The starting design was a 72-residue minibinder that laid a helix and parts of a sheet against a long loop of its target, a DsbA family protein from Actinomycetes. All structures and outcomes here were computed rather than measured, so every statement about binding is a prediction drawn from a modeled interface.

Target sequence: MHDAGDVEIEVLVVPDCPNRHLAAERLRQALGKAGLHTTGFTTRVIADQADAKRTGFTGSPTILIDGHDPFAEPGAAPALSCRLYRTPDGPAGAPGLDQLRQVLRAAADTGTGL

Starting design: DDYIIFAMFMDRAALRNFLRWLRRNRGRLVRSDGNHFVYRFEMNGDVYEATIMRDRRGRFWLVAIRRVRRRQ

Predicted complex (target, then binder):
């Protein structure tokens, strides 16, 4: 049992990000599998270095769950560029489906009043 | 068999982030021709190649990553 409004999700991208659609597709699938069928996300464009520094944006796409990047890499600097993810299926331009499901489930469990 | 296409400019920080990432994945330069730099790296038992291109203005781009051979 889960409240659809408990998890806030934001996808940060650079203009014309080639991996935006891959990330969105995987995120939608992961939301369904995590039991968050009515939970959506917003997309924000990071267009300059100042905004990247302010948000800690280390590359496109970045997925923030309740304001935090669950895939943050130690030592990564803010950057207006692509971002590479390590997934069980190899390098990819977005997190893997199982990776997303796990972090979404953890976030939902934290917010659930069961 | 997989081919991931990036056509993304890498500023100084992004290039540093990527080179650090390569070192963590046993990356090494295997080919270059002045404007294209091919790094080979390993992940999960597979071997991949990343192609970085320097454009005529001296900017760097991650162009593509492809799997070269699947480990047995």

The binder's helix followed the target loop from Glu73 to Arg86, with binder Arg24 forming a salt bridge to the former and Asn25 a hydrogen bond to the latter. Binder Phe6, Phe18, Trp21 and Ile65 gathered around target Leu84, while Phe41, Met43, Tyr48 and Ile65 surrounded target Pro91. Elsewhere, binder Met8 rested against target Ser81 and Cys82. Each mutant was made from, and compared with, the best design at that point, called the parent sequence.

The first mutant, N44F, came out level with the parent sequence in the prediction. In a binder loop, Asn44 had hydrogen-bonded to the backbone of target Thr87 and Pro88. Phenylalanine cannot make those bonds, but its ring lay against both residues and Arg86. The packing seemed to compensate for the lost polar contacts without improving on them, and the change was not kept.

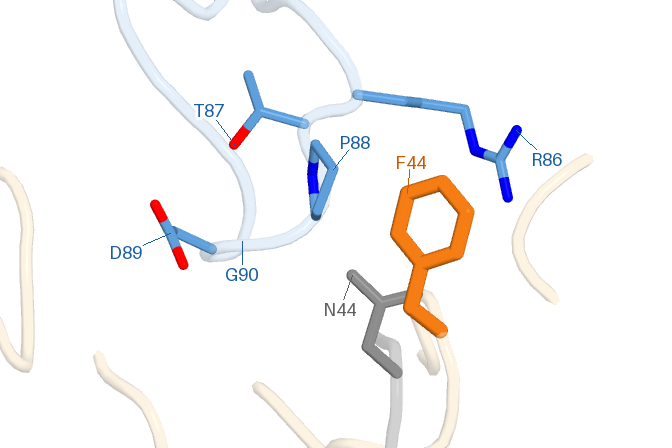
N44F beside target Arg86 through Gly90, with the old side chain in gray, the new one in orange and target residues in blue. Here and below, any dashes link polar atoms that lie close in one sampled model; some don't hold up in repeat predictions, and the text doesn't count them.

M8K with N44D was disfavored by the calculation. The parent's Met8, on the second strand, had contacted target Ser81 and Cys82, and its Asn44 had bonded to the target backbone. The mutant could not be placed reliably, so its contacts were unknown. Lysine may have been costly to bury, and aspartate lacks asparagine's hydrogen-bond donor, but the two effects could not be separated.

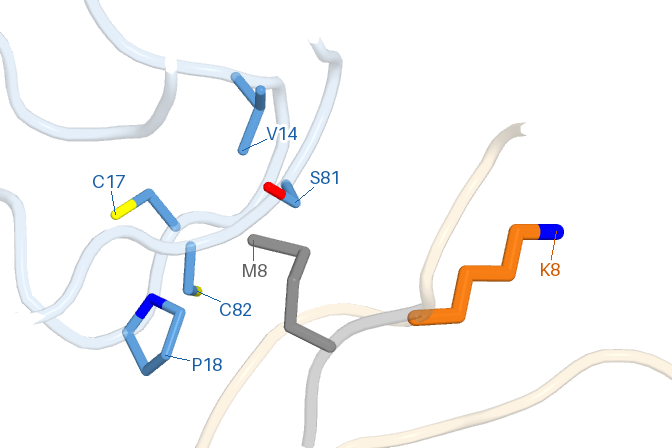
M8K among target Val14, Cys17, Pro18, Ser81 and Cys82.

Combining W21L and M43E gave a mutant predicted to bind more weakly. Trp21 on the binder's helix had covered target Leu84 and Arg86, while Met43 on the fourth strand had met target Arg86, Gly90 and Pro91. No dependable arrangement of the new complex emerged. Either the smaller surface of leucine or a charge beside the nonpolar proline could have been responsible.

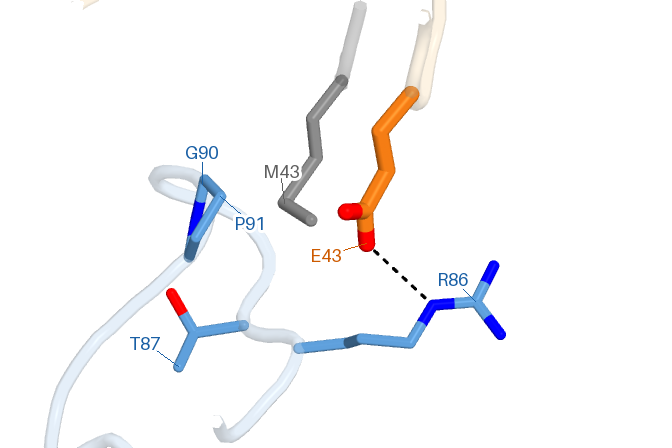
M43E near target Arg86, Thr87, Gly90 and Pro91.

The single change N25D came out far ahead in the prediction. Where the helix residue Asn25 had offered target Arg86 a neutral hydrogen bond, aspartate lay against it and formed a salt bridge. Binder Trp21 also gained contact with target Glu73 and a hydrogen bond from its own backbone to Arg86. Since asparagine and aspartate are nearly the same size, charge pairing was the likely reason, and it apparently outweighed a new close approach between the positive charges of binder Arg24 and target Arg86. This mutant became the parent sequence.

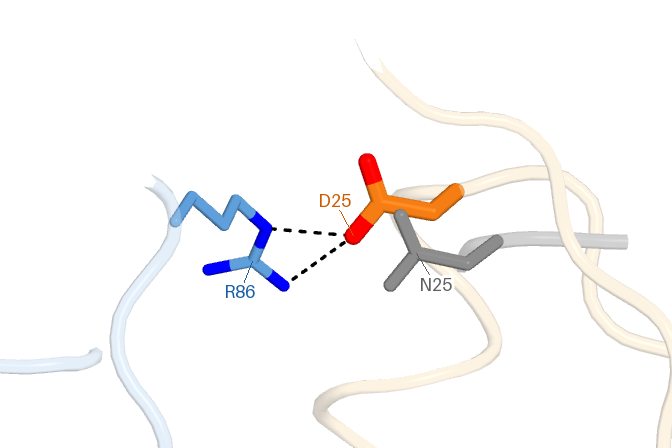
N25D next to target Arg86.

The calculation strongly disfavored W21M with R26N. Binder Trp21 had spanned target Glu73, Leu84 and Arg86 and hydrogen-bonded to the Leu84 backbone. Methionine still reached Leu84 and Arg86 but lost Glu73 and the bond to Leu84, and binder Asp25 no longer fitted closely against Arg86. Binder loop position 26 had no lasting target contact with either residue, which made the missing indole ring the likelier cause.

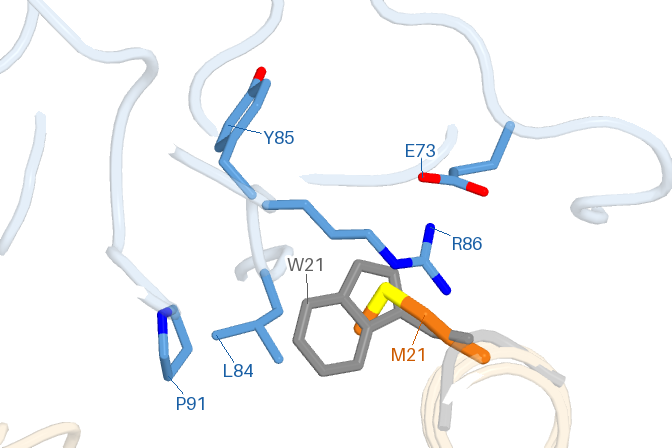
W21M with target Glu73, Leu84, Tyr85, Arg86 and Pro91.

With F41I, the design fell behind in the prediction. Both side chains, on the binder's fourth strand, touched target Pro91, and the mutant even added contacts from binder Trp21, Tyr48 and Leu62 to target Pro91, Gly90 and Leu84, respectively. The contacts therefore did not explain the loss, although a flat aromatic ring may suit proline better than a branched chain does.

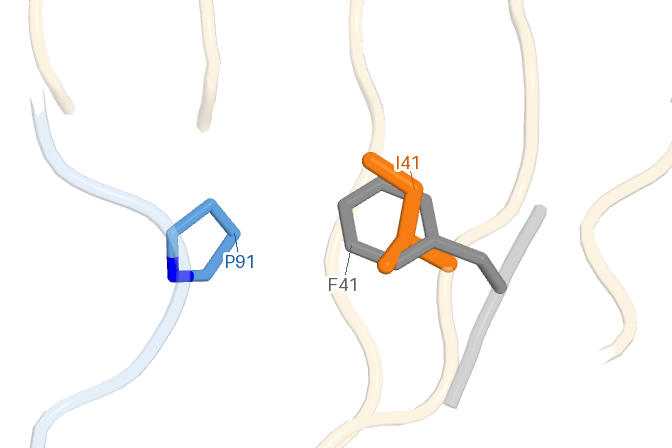
F41I beside target Pro91.

M10L and A64S together left predicted binding about where it was. Neither the binder's loop position 10 nor its position 64, on the sixth strand, held a consistent target contact before or after. That fitted the neutral result, and the parent sequence stayed as it was.

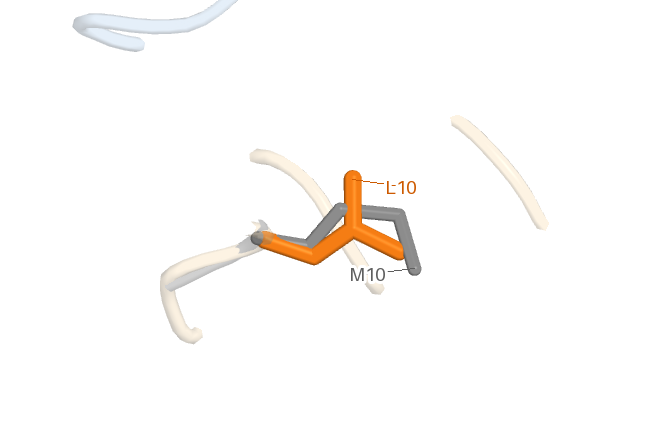
M10L, with no target residue near enough to be drawn.

Y3V was neither favored nor disfavored by the calculation. On the binder's first strand, Tyr3 had hydrogen-bonded to the backbone of target Asp89, whereas valine only grazed target Pro91. That bond appeared to contribute little, and the change was not carried forward.

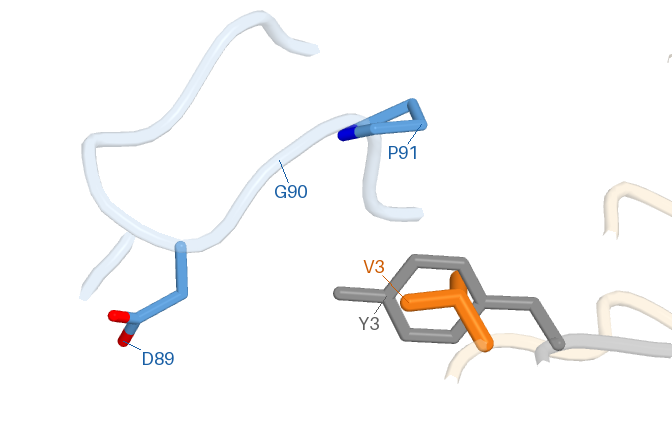
Y3V near target Asp89, Gly90 and Pro91.

The mutant carrying W21K and R67N was predicted to bind far more weakly. It had no trustworthy modeled position on the target. In the parent, Arg67 on the sixth strand had merely brushed target Asp89, while Trp21 had engaged target Glu73, Leu84 and Arg86. Replacing that broad ring with a positive charge near Arg86 was the more plausible source of the loss.

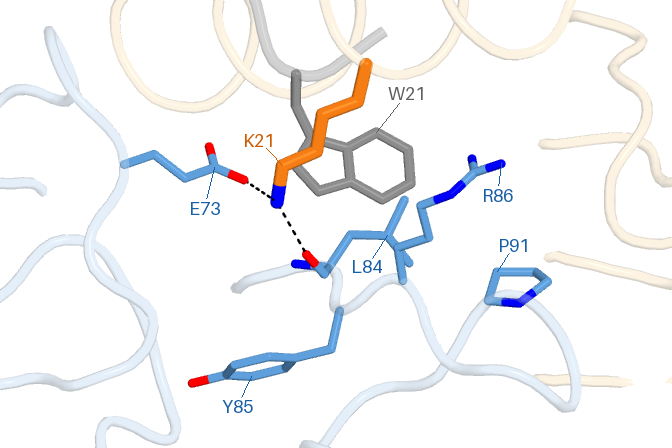
W21K with target Glu73, Leu84, Tyr85, Arg86 and Pro91.

M8L paired with A14L came out far behind in the prediction. Binder Met8 had leaned on target Cys82, and Ala14 on the helix had sat just within reach of target Ala79 and Ser81. The mutant's placement was too uncertain to show new contacts. Leucine branches where methionine is slender and is much bulkier than alanine, so crowding at either site was possible.

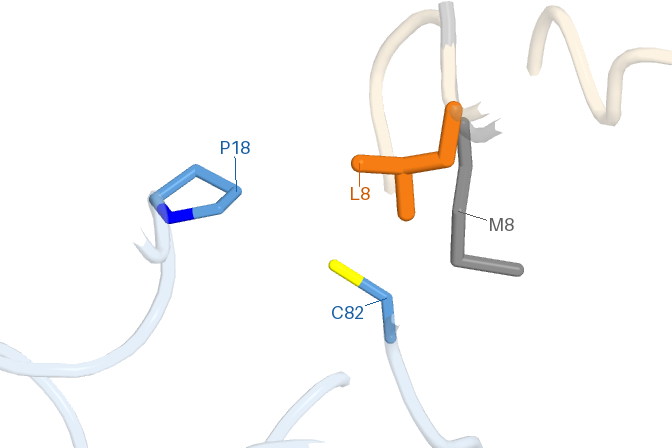
M8L beside target Pro18 and Cys82.

W21V with Y48L was heavily disfavored by the calculation. These changes removed the binder's Trp21 ring from target Glu73, Leu84 and Arg86, and its Tyr48 ring, on the fifth strand, from target Pro91. Modeling gave no reliable complex. Hydrophobic character alone seemed insufficient in at least one of the two places.

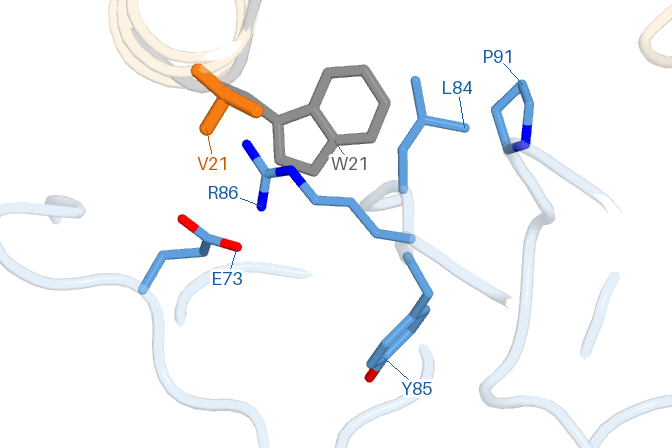
W21V, laid onto the parent's pose, with target Glu73, Leu84, Tyr85, Arg86 and Pro91.

The change I5S made no appreciable difference to the prediction. Ile5, on the binder's first strand, had only a glancing contact with target Leu84, and serine had no persistent one. Binder Ile65 also lost touch with target Pro91. Neither contact appeared essential in this setting, and the parent sequence was retained.

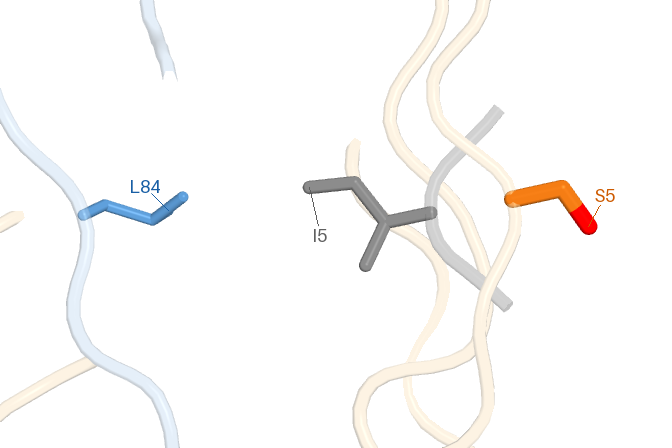
I5S near target Leu84.

Much weaker binding was predicted for R24A with Y48I. Binder Arg24 had formed a salt bridge with target Glu73 and lain along Arg86. Alanine lost the bridge and scarcely reached Arg86, while binder Ile48 still met target Pro91 and Arg67 gained a hydrogen bond to the backbone of target Asp89. Relieving the like-charge approach was evidently not enough. The lost salt bridge was a plausible cause, but so was the loss of the tyrosine ring.

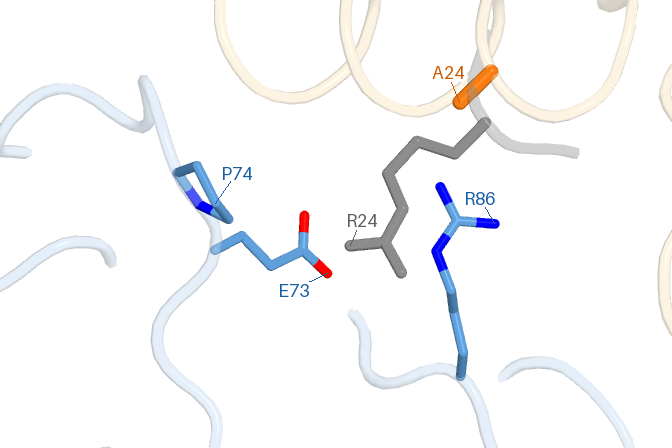
R24A with target Glu73, Pro74 and Arg86.

M10L combined with W21M fell far behind the parent sequence in the prediction. Binder position 10 again made no regular target contact, and Met21 retained only target Leu84 from the tryptophan's partners. A new hydrogen bond from binder Asp11 to the backbone of target Leu80 did not compensate. Because M10L had been tolerated alongside A64S, and both mutants containing W21M had fared badly, the evidence pointed to position 21.

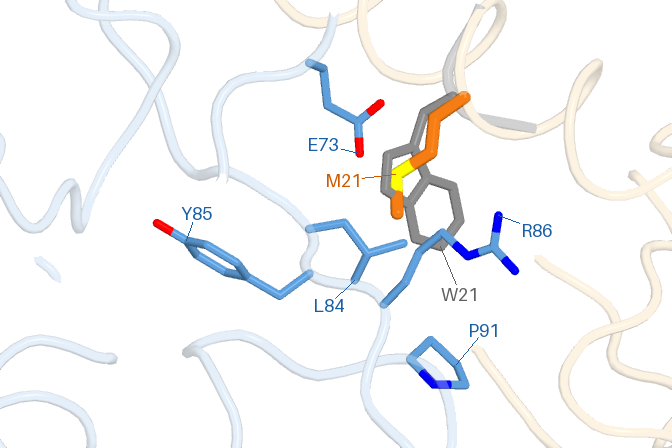
W21M among target Glu73, Leu84, Tyr85, Arg86 and Pro91.

The adjacent changes M43Y and N44Y were strongly disfavored by the calculation. Binder Tyr43 kept methionine's contacts with target Arg86 and Gly90 and bonded to the Thr87 backbone, but lost Pro91. Binder Tyr44 rested on target Pro88 without asparagine's hydrogen bonds. Despite some gains elsewhere, binder Trp21 lost target Glu73 and Asp25 lost its close fit to target Arg86. Since position 44 had accepted phenylalanine, the trouble may have come from Tyr43 or from two large rings side by side.

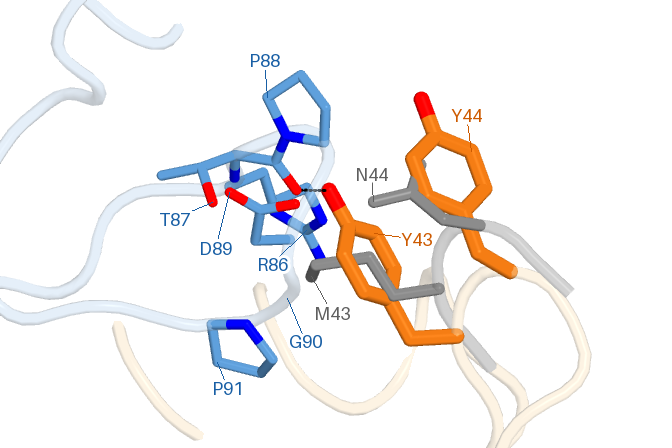
M43Y and N44Y along target Arg86 through Pro91.

R24Y with D25S was predicted to bind more weakly. On the binder's helix, Tyr24 gave up the salt bridge to target Glu73 and only skimmed Arg86, while Ser25 replaced the salt bridge to Arg86 with a hydrogen bond. Binder Trp21 lost target Glu73 and picked up Pro91. The result was consistent with a benefit from charge pairing, though it did not reveal each bridge's share.

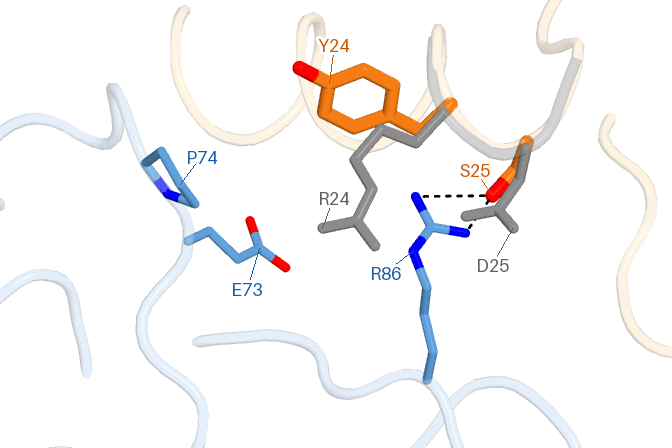
R24Y and D25S with target Glu73, Pro74 and Arg86.

The prediction put W21V with I65F far behind. Ile65, on the binder's sixth strand, had touched target Leu84 and Pro91, sharing Leu84 with binder Trp21. The mutant could not be positioned with any certainty. A larger residue at 65 apparently did not make up for a smaller one at 21, and it may have caused crowding of its own.

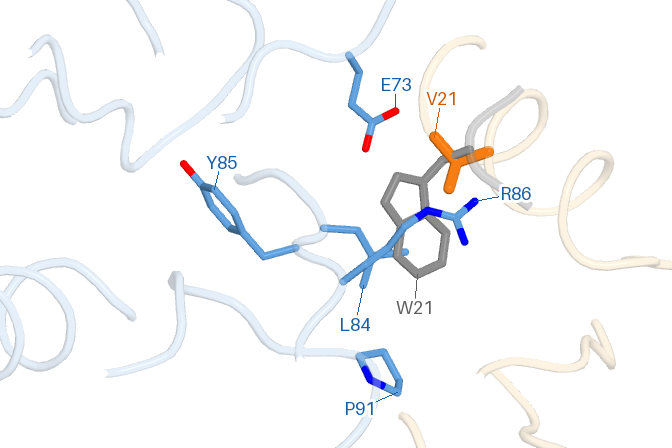
W21V near target Glu73, Leu84, Tyr85, Arg86 and Pro91.

A14G with M53V was predicted to bind more tightly. Gly14 on the binder's helix touched target Ala79 and Ser81 only lightly, as alanine had, and position 53 on the fifth strand had no sustained target contact in either form. The gains lay elsewhere, with binder Ile4 against target Pro91, Phe6 against target Gly93 and Met8 against target Pro18. Smaller residues may have let the binder settle differently, but the local contacts did not explain the gain, and neither change was tested alone. Both were kept.

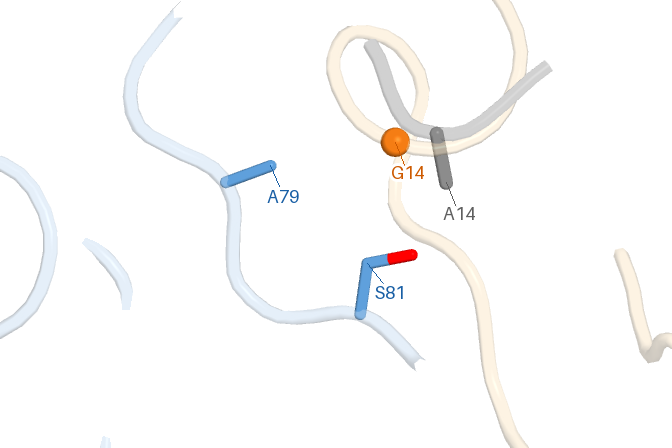
A14G beside target Ala79 and Ser81.

The best design overall carried A14G, N25D and M53V. It came out far ahead of the starting design in the prediction, and its interface was modeled with confidence.

Final design: DDYIIFAMFMDRAGLRNFLRWLRRDRGRLVRSDGNHFVYRFEMNGDVYEATIVRDRRGRFWLVAIRRVRRRQ

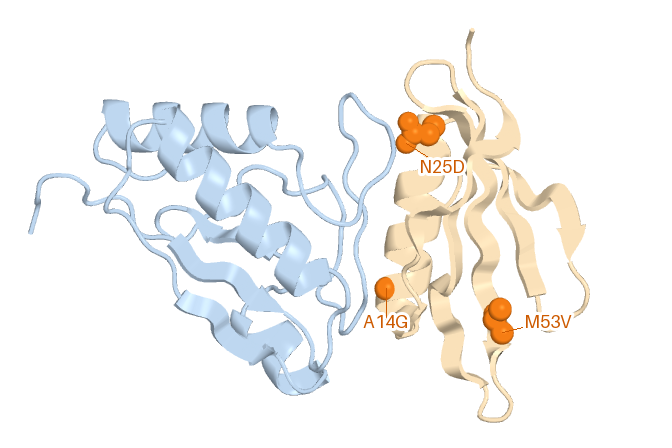
The whole final complex, with the target in pale blue, the binder in pale orange and side chains that differ from the start as orange spheres.

Against this target, the predictions favored a binder that covered the loop's nonpolar residues and paired with its charges. The clearest gain came from aspartate at binder position 25, opposite target Arg86. Arginine at 24, opposite target Glu73, and tryptophan at 21, across target Glu73, Leu84 and Arg86, also appeared important: every mutant replacing either came out behind, although each carried a second change. Around target Pro91, phenylalanine was preferred to isoleucine at binder position 41, with less direct support for Met43 and Tyr48. Near target Cys82, the final model used a flexible Met8 and a very small residue at 14, along with backbone hydrogen bonds from binder Phe9 and Asp11 to target Cys82 and Leu80.

Binder positions 3, 5, 10, 44 and 64 each tolerated a substitution without predicted benefit. The changes to avoid, on the same computed evidence, were replacing Trp21 with an aliphatic or charged side chain, removing the helix's salt bridges, and trading the aromatic rings at target Pro91 for branched chains. More tentatively, the predictions favored keeping charged, branched or bulky replacements away from the binder's methionines at 8 and 43.